# Reading the interface between a minibinder and a recombinase domain

The target is a resolvase/invertase-type recombinase catalytic domain-containing protein from Porticoccus sp., and the sequence used may be one domain of it. The site centers on a largely hydrophobic helix, flanked by a strand, neighboring helices and loops bearing polar residues.

Target sequence: MNKLRVYISHSIRGIKGSEATHDEMSANNAKAIEFCQELKVGCPDVDFYCPAEHDEFVSLAYENEILTDVQILEIDCRIINDRHLMLAWEPDKHTSNGMMVELVHAAIAGVEIAVVKTVDQAVKVINAVQLRRLR

Starting minibinder, 79 residues: MKFYDVVLEKNGKTYSTKEILKMGLSDIPDLKSTQDFITEVADLAAGRVSEKEKEEFVEIMEKNGFTVKFKPIDTKDLR

All structures and binding outcomes here are computational estimates, and none has been measured. Every mutation is in the binder, and each mutant is built from and compared with the incumbent, the best design so far.

## Binder contacts along the central target helix

Phe3Tyr changes a residue in the binder's N-terminal loop that rests against target Val101. The mutant is a far better predicted binder and becomes the incumbent. Tyr3 keeps the Val101 contact and both touches and hydrogen-bonds to target His105, while binder Arg79 gains a backbone hydrogen bond to target Arg13. The added hydroxyl probably supplies a polar anchor without sacrificing the ring's packing.

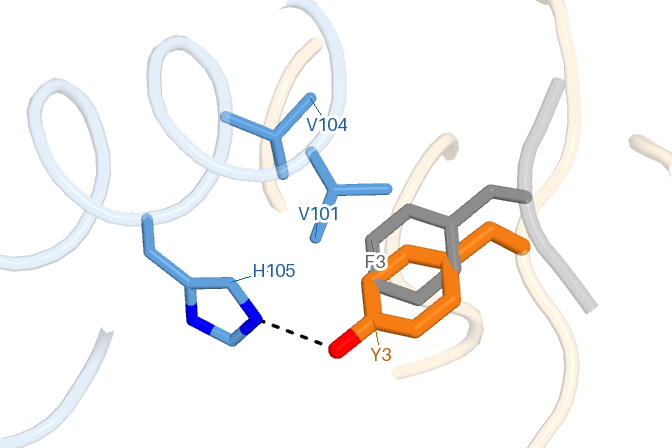
Phe3Tyr beside target Val101, Val104 and His105, with the old side chain gray, the new one orange and target residues blue. Each close-up shows one of several predicted models, with close polar atoms joined by dashes; the text counts only contacts that most of the models share.

Leu21Asn alters helix 1, where the leucine meets target Leu103 and Val104. Predicted affinity is much lower, and no reliable bound arrangement emerges. An amide is likely a poor substitute for a leucine fitted against two aliphatic side chains.

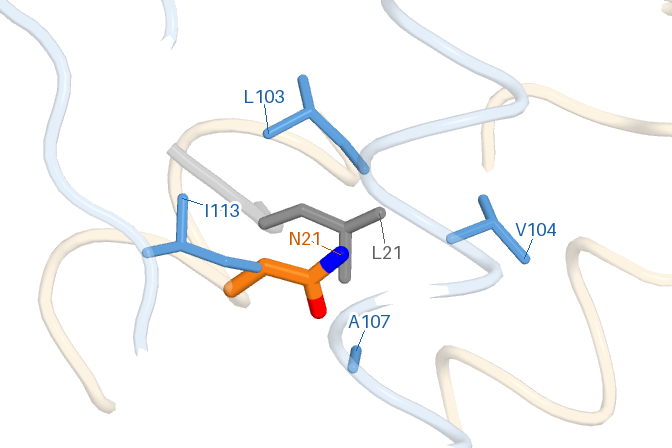
Leu21Asn with target Leu103, Val104, Ala107 and Ile113.

Ala45His replaces a helix 2 methyl group that lies against target Val104. This is predicted to be strongly deleterious, and the binder cannot be placed with confidence. There may be too little room for an imidazole ring, which also brings polarity to a nonpolar surface.

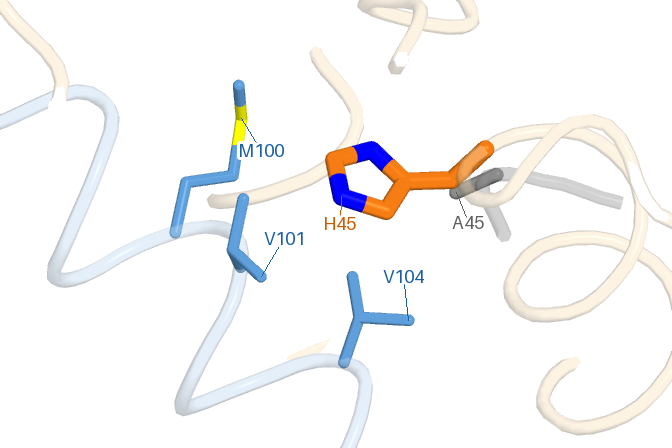
Ala45His with target Met100, Val101 and Val104.

Leu21Tyr puts an aromatic ring in place of the leucine touching target Leu103 and Val104. The result is a much poorer predicted binder. Tyr21 retains Leu103 and reaches target Ile113 but loses Val104, and binder Lys22 loses its own Leu103 contact. Taken with the asparagine, this suggests that the position depends on both leucine's shape and its nonpolar character.

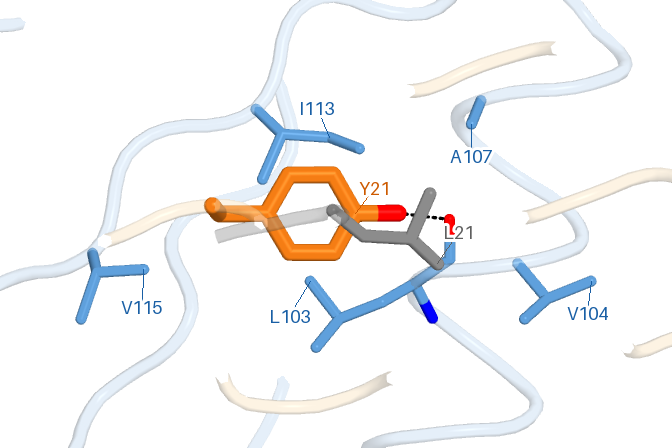
Leu21Tyr with target Leu103, Val104, Ala107, Ile113 and Val115.

## The C-terminal loop and helix 2

Arg79Tyr changes the binder's C-terminal residue, which makes a backbone hydrogen bond to target Arg13. The mutation is predicted to be neutral and is not kept. Tyr79 preserves that bond, contacts target Asp69 and Ile72, and hydrogen-bonds to target Asp76, while binder Asp77 picks up target Ser18. Extra contacts need not help, perhaps because ordering a flexible chain end has a cost.

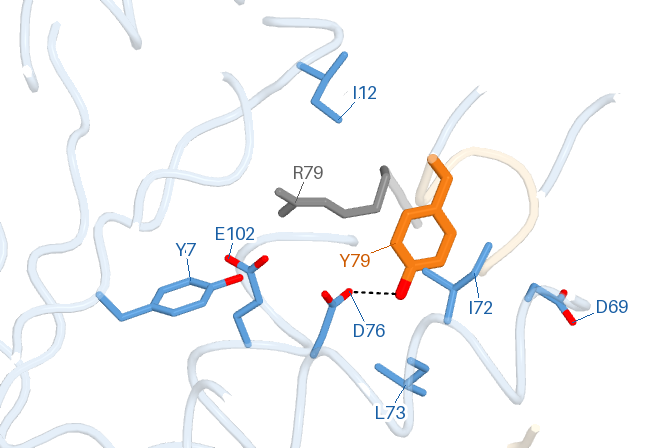
Arg79Tyr with target Tyr7, Ile12, Asp69, Ile72, Leu73, Asp76 and Glu102.

Asp43Lys reverses the charge of a helix 2 residue that only grazes target Ile108. Predicted affinity is higher, and this mutant takes over as incumbent. Lys43 now sits against Ile108, binder Arg48 gives up its packing there, and binder Arg79 gains target Val58. Lysine's long hydrocarbon stem plausibly covers an isoleucine better than a short carboxylate side chain can.

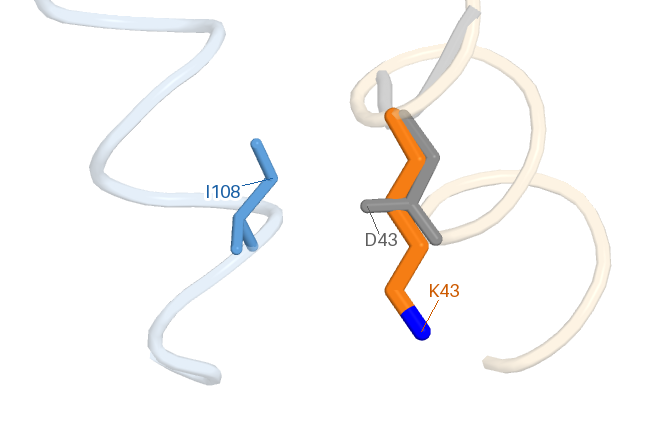
Asp43Lys beside target Ile108.

Asp74Glu lengthens a loop residue that forms a backbone hydrogen bond to target Asn97. Predicted affinity is essentially unchanged, so Asp74 stays. Glu74 only brushes Asn97, and binder Arg79 gains contact with target Ile72. The lost bond may contribute little, or the new contact may offset it.

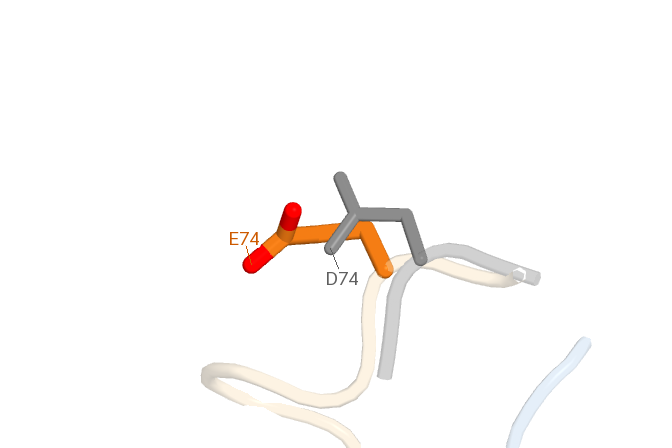
Asp74Glu, with no target residue near enough to be drawn.

## The strand, helices and loops around the hydrophobic face

Tyr4Phe and Ala42Glu come together. Tyr4, in strand 1, skims target Met100, while Ala42, in helix 2, nestles against target Val104 and Ile108. The pair is predicted to be highly deleterious. Phe4 only skims Val104, and Glu42 trades both of alanine's partners for target Ala107. Binder Met1, Tyr3 and Asp5 gain contacts, but Leu21 loses target Leu103 and Val104, and Lys22 loses a salt bridge to target Glu90. A larger, charged residue at 42 could be displacing the binder, though neither mutation is tested alone.

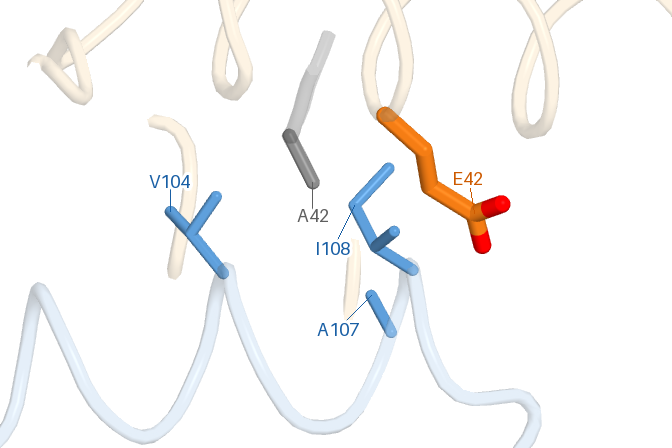
Ala42Glu with target Val104, Ala107 and Ile108.

Lys18Arg is paired with Ile38Ala. Lys18, in helix 1, lies against target Thr95 and Met100 and hydrogen-bonds to the Thr95 backbone; Ile38, in helix 2, makes glancing contact with target Ala107. The mutant is neither a better nor a poorer predicted binder and is set aside. Arg18 keeps lysine's interactions and adds a hydrogen bond to target Asn97, as binder Asp74 loses its bond to that residue. Ala38 has no stable partner. Arginine seems able to fill lysine's role, although opposing effects could be cancelling.

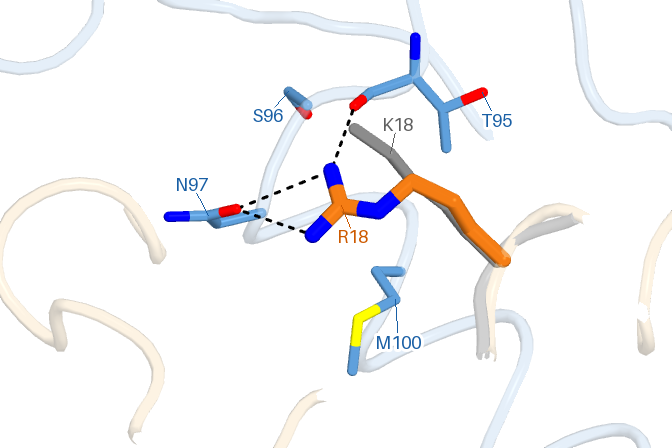
Lys18Arg with target Thr95, Ser96, Asn97 and Met100.

Asp77Asn removes the charge from a loop residue with a backbone hydrogen bond to target Arg13. The predicted effect is neutral, and the incumbent stands. Asn77 keeps the bond and also leans against Arg13. Despite the nearby arginine, the negative charge appears dispensable.

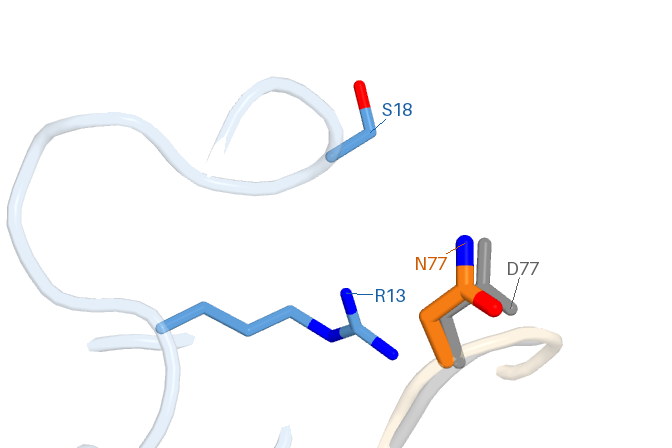
Asp77Asn with target Arg13 and Ser18.

Ala42Leu and Arg48Glu change the alanine against target Val104 and Ile108 and a loop arginine that lightly touches target His105 and Ile108. Predicted affinity is far lower, with no dependable model of the complex. Leucine may be too bulky for the space even though it is hydrophobic, but the charge reversal at 48 could also be responsible.

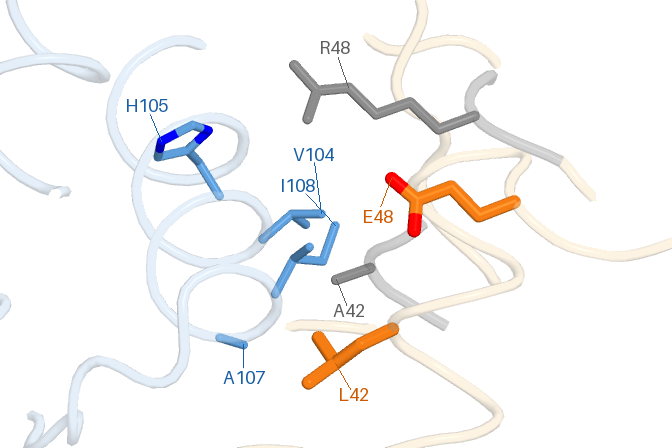
Ala42Leu and Arg48Glu with target Val104, His105, Ala107 and Ile108.

Lys43Leu replaces the lysine lying against target Ile108. Predicted affinity holds about level, and Lys43 is retained. Leu43 makes the same contact, which suggests that lysine's advantage over aspartate comes from nonpolar packing or removal of the acid, with no need for a positive charge.

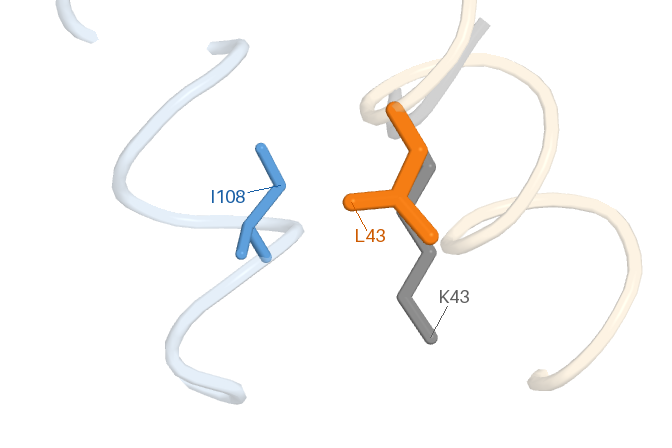
Lys43Leu beside target Ile108.

Asp77Glu extends the residue that makes a backbone hydrogen bond to target Arg13. This is predicted to be neutral and is not adopted. Glu77 loses the bond and has only fleeting contact with target Arg13, Gly17, Ser18 and Gly98. With asparagine also tolerated, this position seems to carry little of the interface.

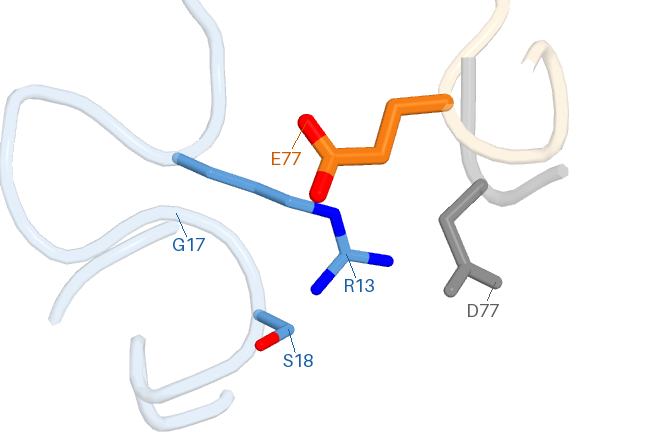
Asp77Glu with target Arg13, Gly17 and Ser18.

Ala42Lys accompanies Ile73Leu. Ala42 fits against target Val104 and Ile108, and binder Ile73, in the C-terminal loop, against target Asn97 and Met100. The mutant is a far poorer predicted binder, and its placement on the target is uncertain. Crowding at 42 would fit the glutamate and leucine mutants too, but the altered branching at 73 cannot be excluded.

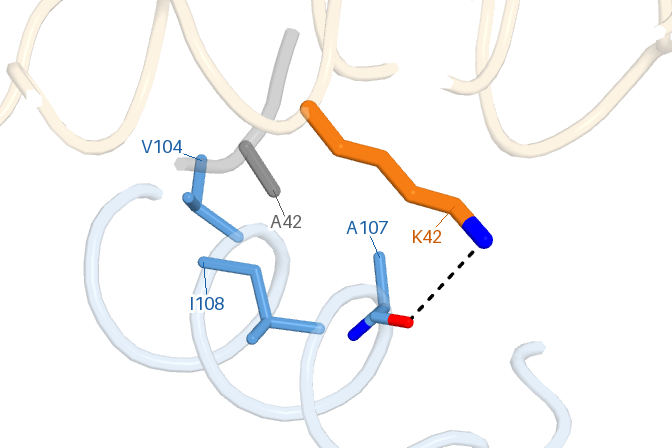
Ala42Lys with target Val104, Ala107 and Ile108.

## Helix 1 and the contacts near target His105 and Ile108

Thr17Ile makes a helix 1 residue that touches target Met100 more hydrophobic. Predicted affinity is lower, so Thr17 remains. Ile17 still touches Met100, and the contacts do not explain the decline.

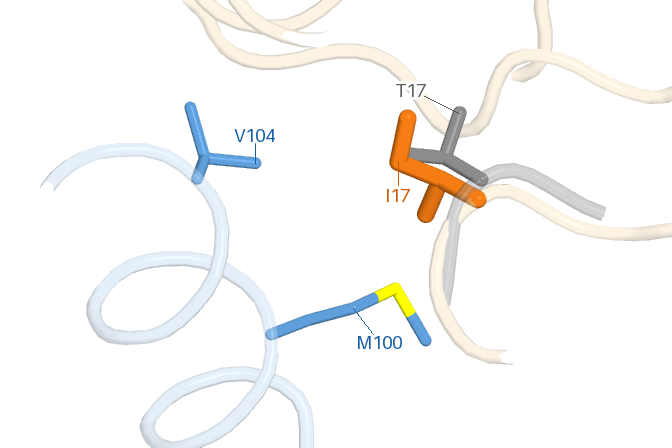
Thr17Ile with target Met100 and Val104.

Tyr3Phe is combined with Lys43Leu. Tyr3 contacts target Leu73, Val101 and His105, hydrogen-bonding to the histidine, while Lys43 covers target Ile108. The combination is predicted to be strongly deleterious. Phe3 touches target Val101 and Val104 but loses Leu73 and His105; Leu43 keeps Ile108, and binder Arg48 regains it. Because Lys43Leu alone is predicted to be neutral, the missing tyrosine hydroxyl is the likely cause.

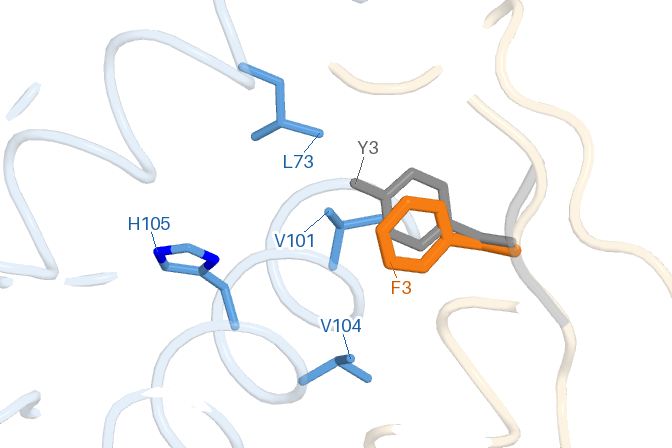
Tyr3Phe with target Leu73, Val101, Val104 and His105.

Met23Tyr and Arg48Gln change a helix 1 methionine with no lasting target contact and the loop arginine that grazes target His105 and Ile108. Together they are predicted to be beneficial, and the mutant becomes the incumbent. Tyr23 reaches Val115 on the target's strand, Gln48 remains a marginal contact, and binder Ala45 loses its packing with target Val104. The ring may extend the hydrophobic interface, but the gain cannot be assigned to either mutation alone.

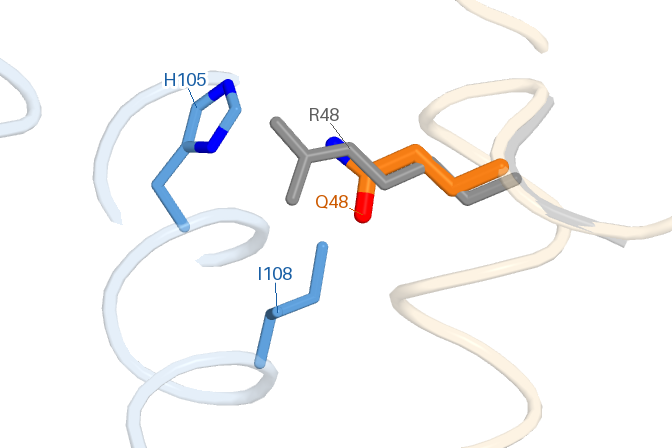
Arg48Gln with target His105 and Ile108.

Lys18Phe is paired with Ala42Leu. Lys18 touches target Thr95 and Met100 and hydrogen-bonds to the Thr95 backbone, while Ala42 meets target Val104 and Ile108. Predicted affinity is much lower, and the incumbent stays. Phe18 loses Thr95 and lies against target Met100, Leu103 and Val104, and Leu42 shifts to target Ala107. Binder Ala45 and Leu78 gain contacts, but Tyr3, Lys43 and Asp77 lose target Leu73, Ile108 and Arg13, respectively. The lost hydrogen bond, added bulk at 42, or both may be shifting the interface.

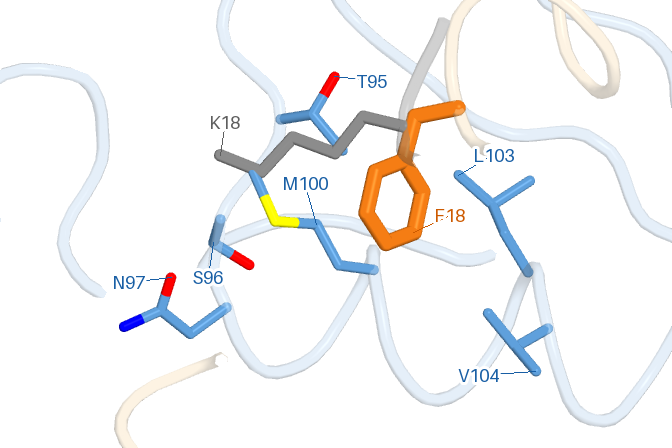
Lys18Phe with target Thr95, Ser96, Asn97, Met100, Leu103 and Val104.

## What the target asks of a binder

The best design carries Phe3Tyr, Met23Tyr, Asp43Lys and Arg48Gln. It is a far better predicted binder than the starting design, with a confidently modelled interface.

Final sequence: MKYYDVVLEKNGKTYSTKEILKYGLSDIPDLKSTQDFITEVAKLAAGQVSEKEKEEFVEIMEKNGFTVKFKPIDTKDLR

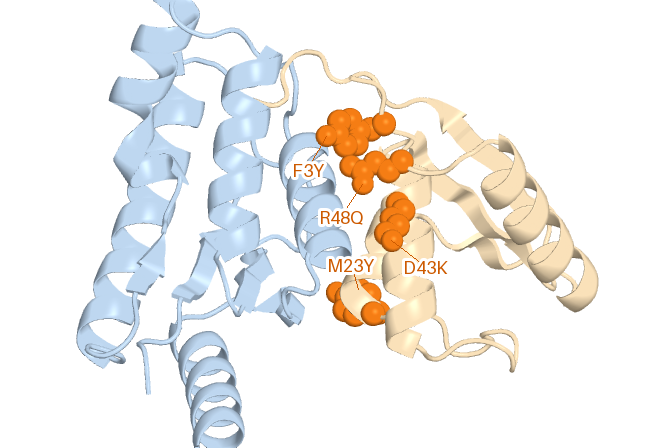
The final complex, with the target pale blue, the binder pale orange and side chains that differ from the start shown as orange spheres.

The predictions favor a close fit over the target's hydrophobic helix, with polar anchors at its edges. Binder position 3 favors tyrosine, whose ring meets target Val101 while its hydroxyl reaches His105. Position 21 favors leucine against target Leu103 and Val104, and position 43 a hydrocarbon stretch, from lysine or leucine, against Ile108. Threonine is preferred to isoleucine at 17, and Tyr23 and Gln48 are favored as a pair.

Around these, the model places binder Lys18 against the target's Thr95 backbone and Lys22 in a salt bridge with target Glu90. A long hydrogen-bond donor appears to suit 18, though its variants all come in double mutants. Binder positions 74, 77 and 79 tolerate the changes tried without predicted gain.

The predictions argue against asparagine or tyrosine at 21, histidine at 45, aspartate at 43 and loss of the hydroxyl at 3. They also favor keeping Ala42, since every mutant that enlarges it is a much poorer predicted binder, although each carries a second mutation. Where the binder lies close to target Val104, added bulk is the main thing to avoid.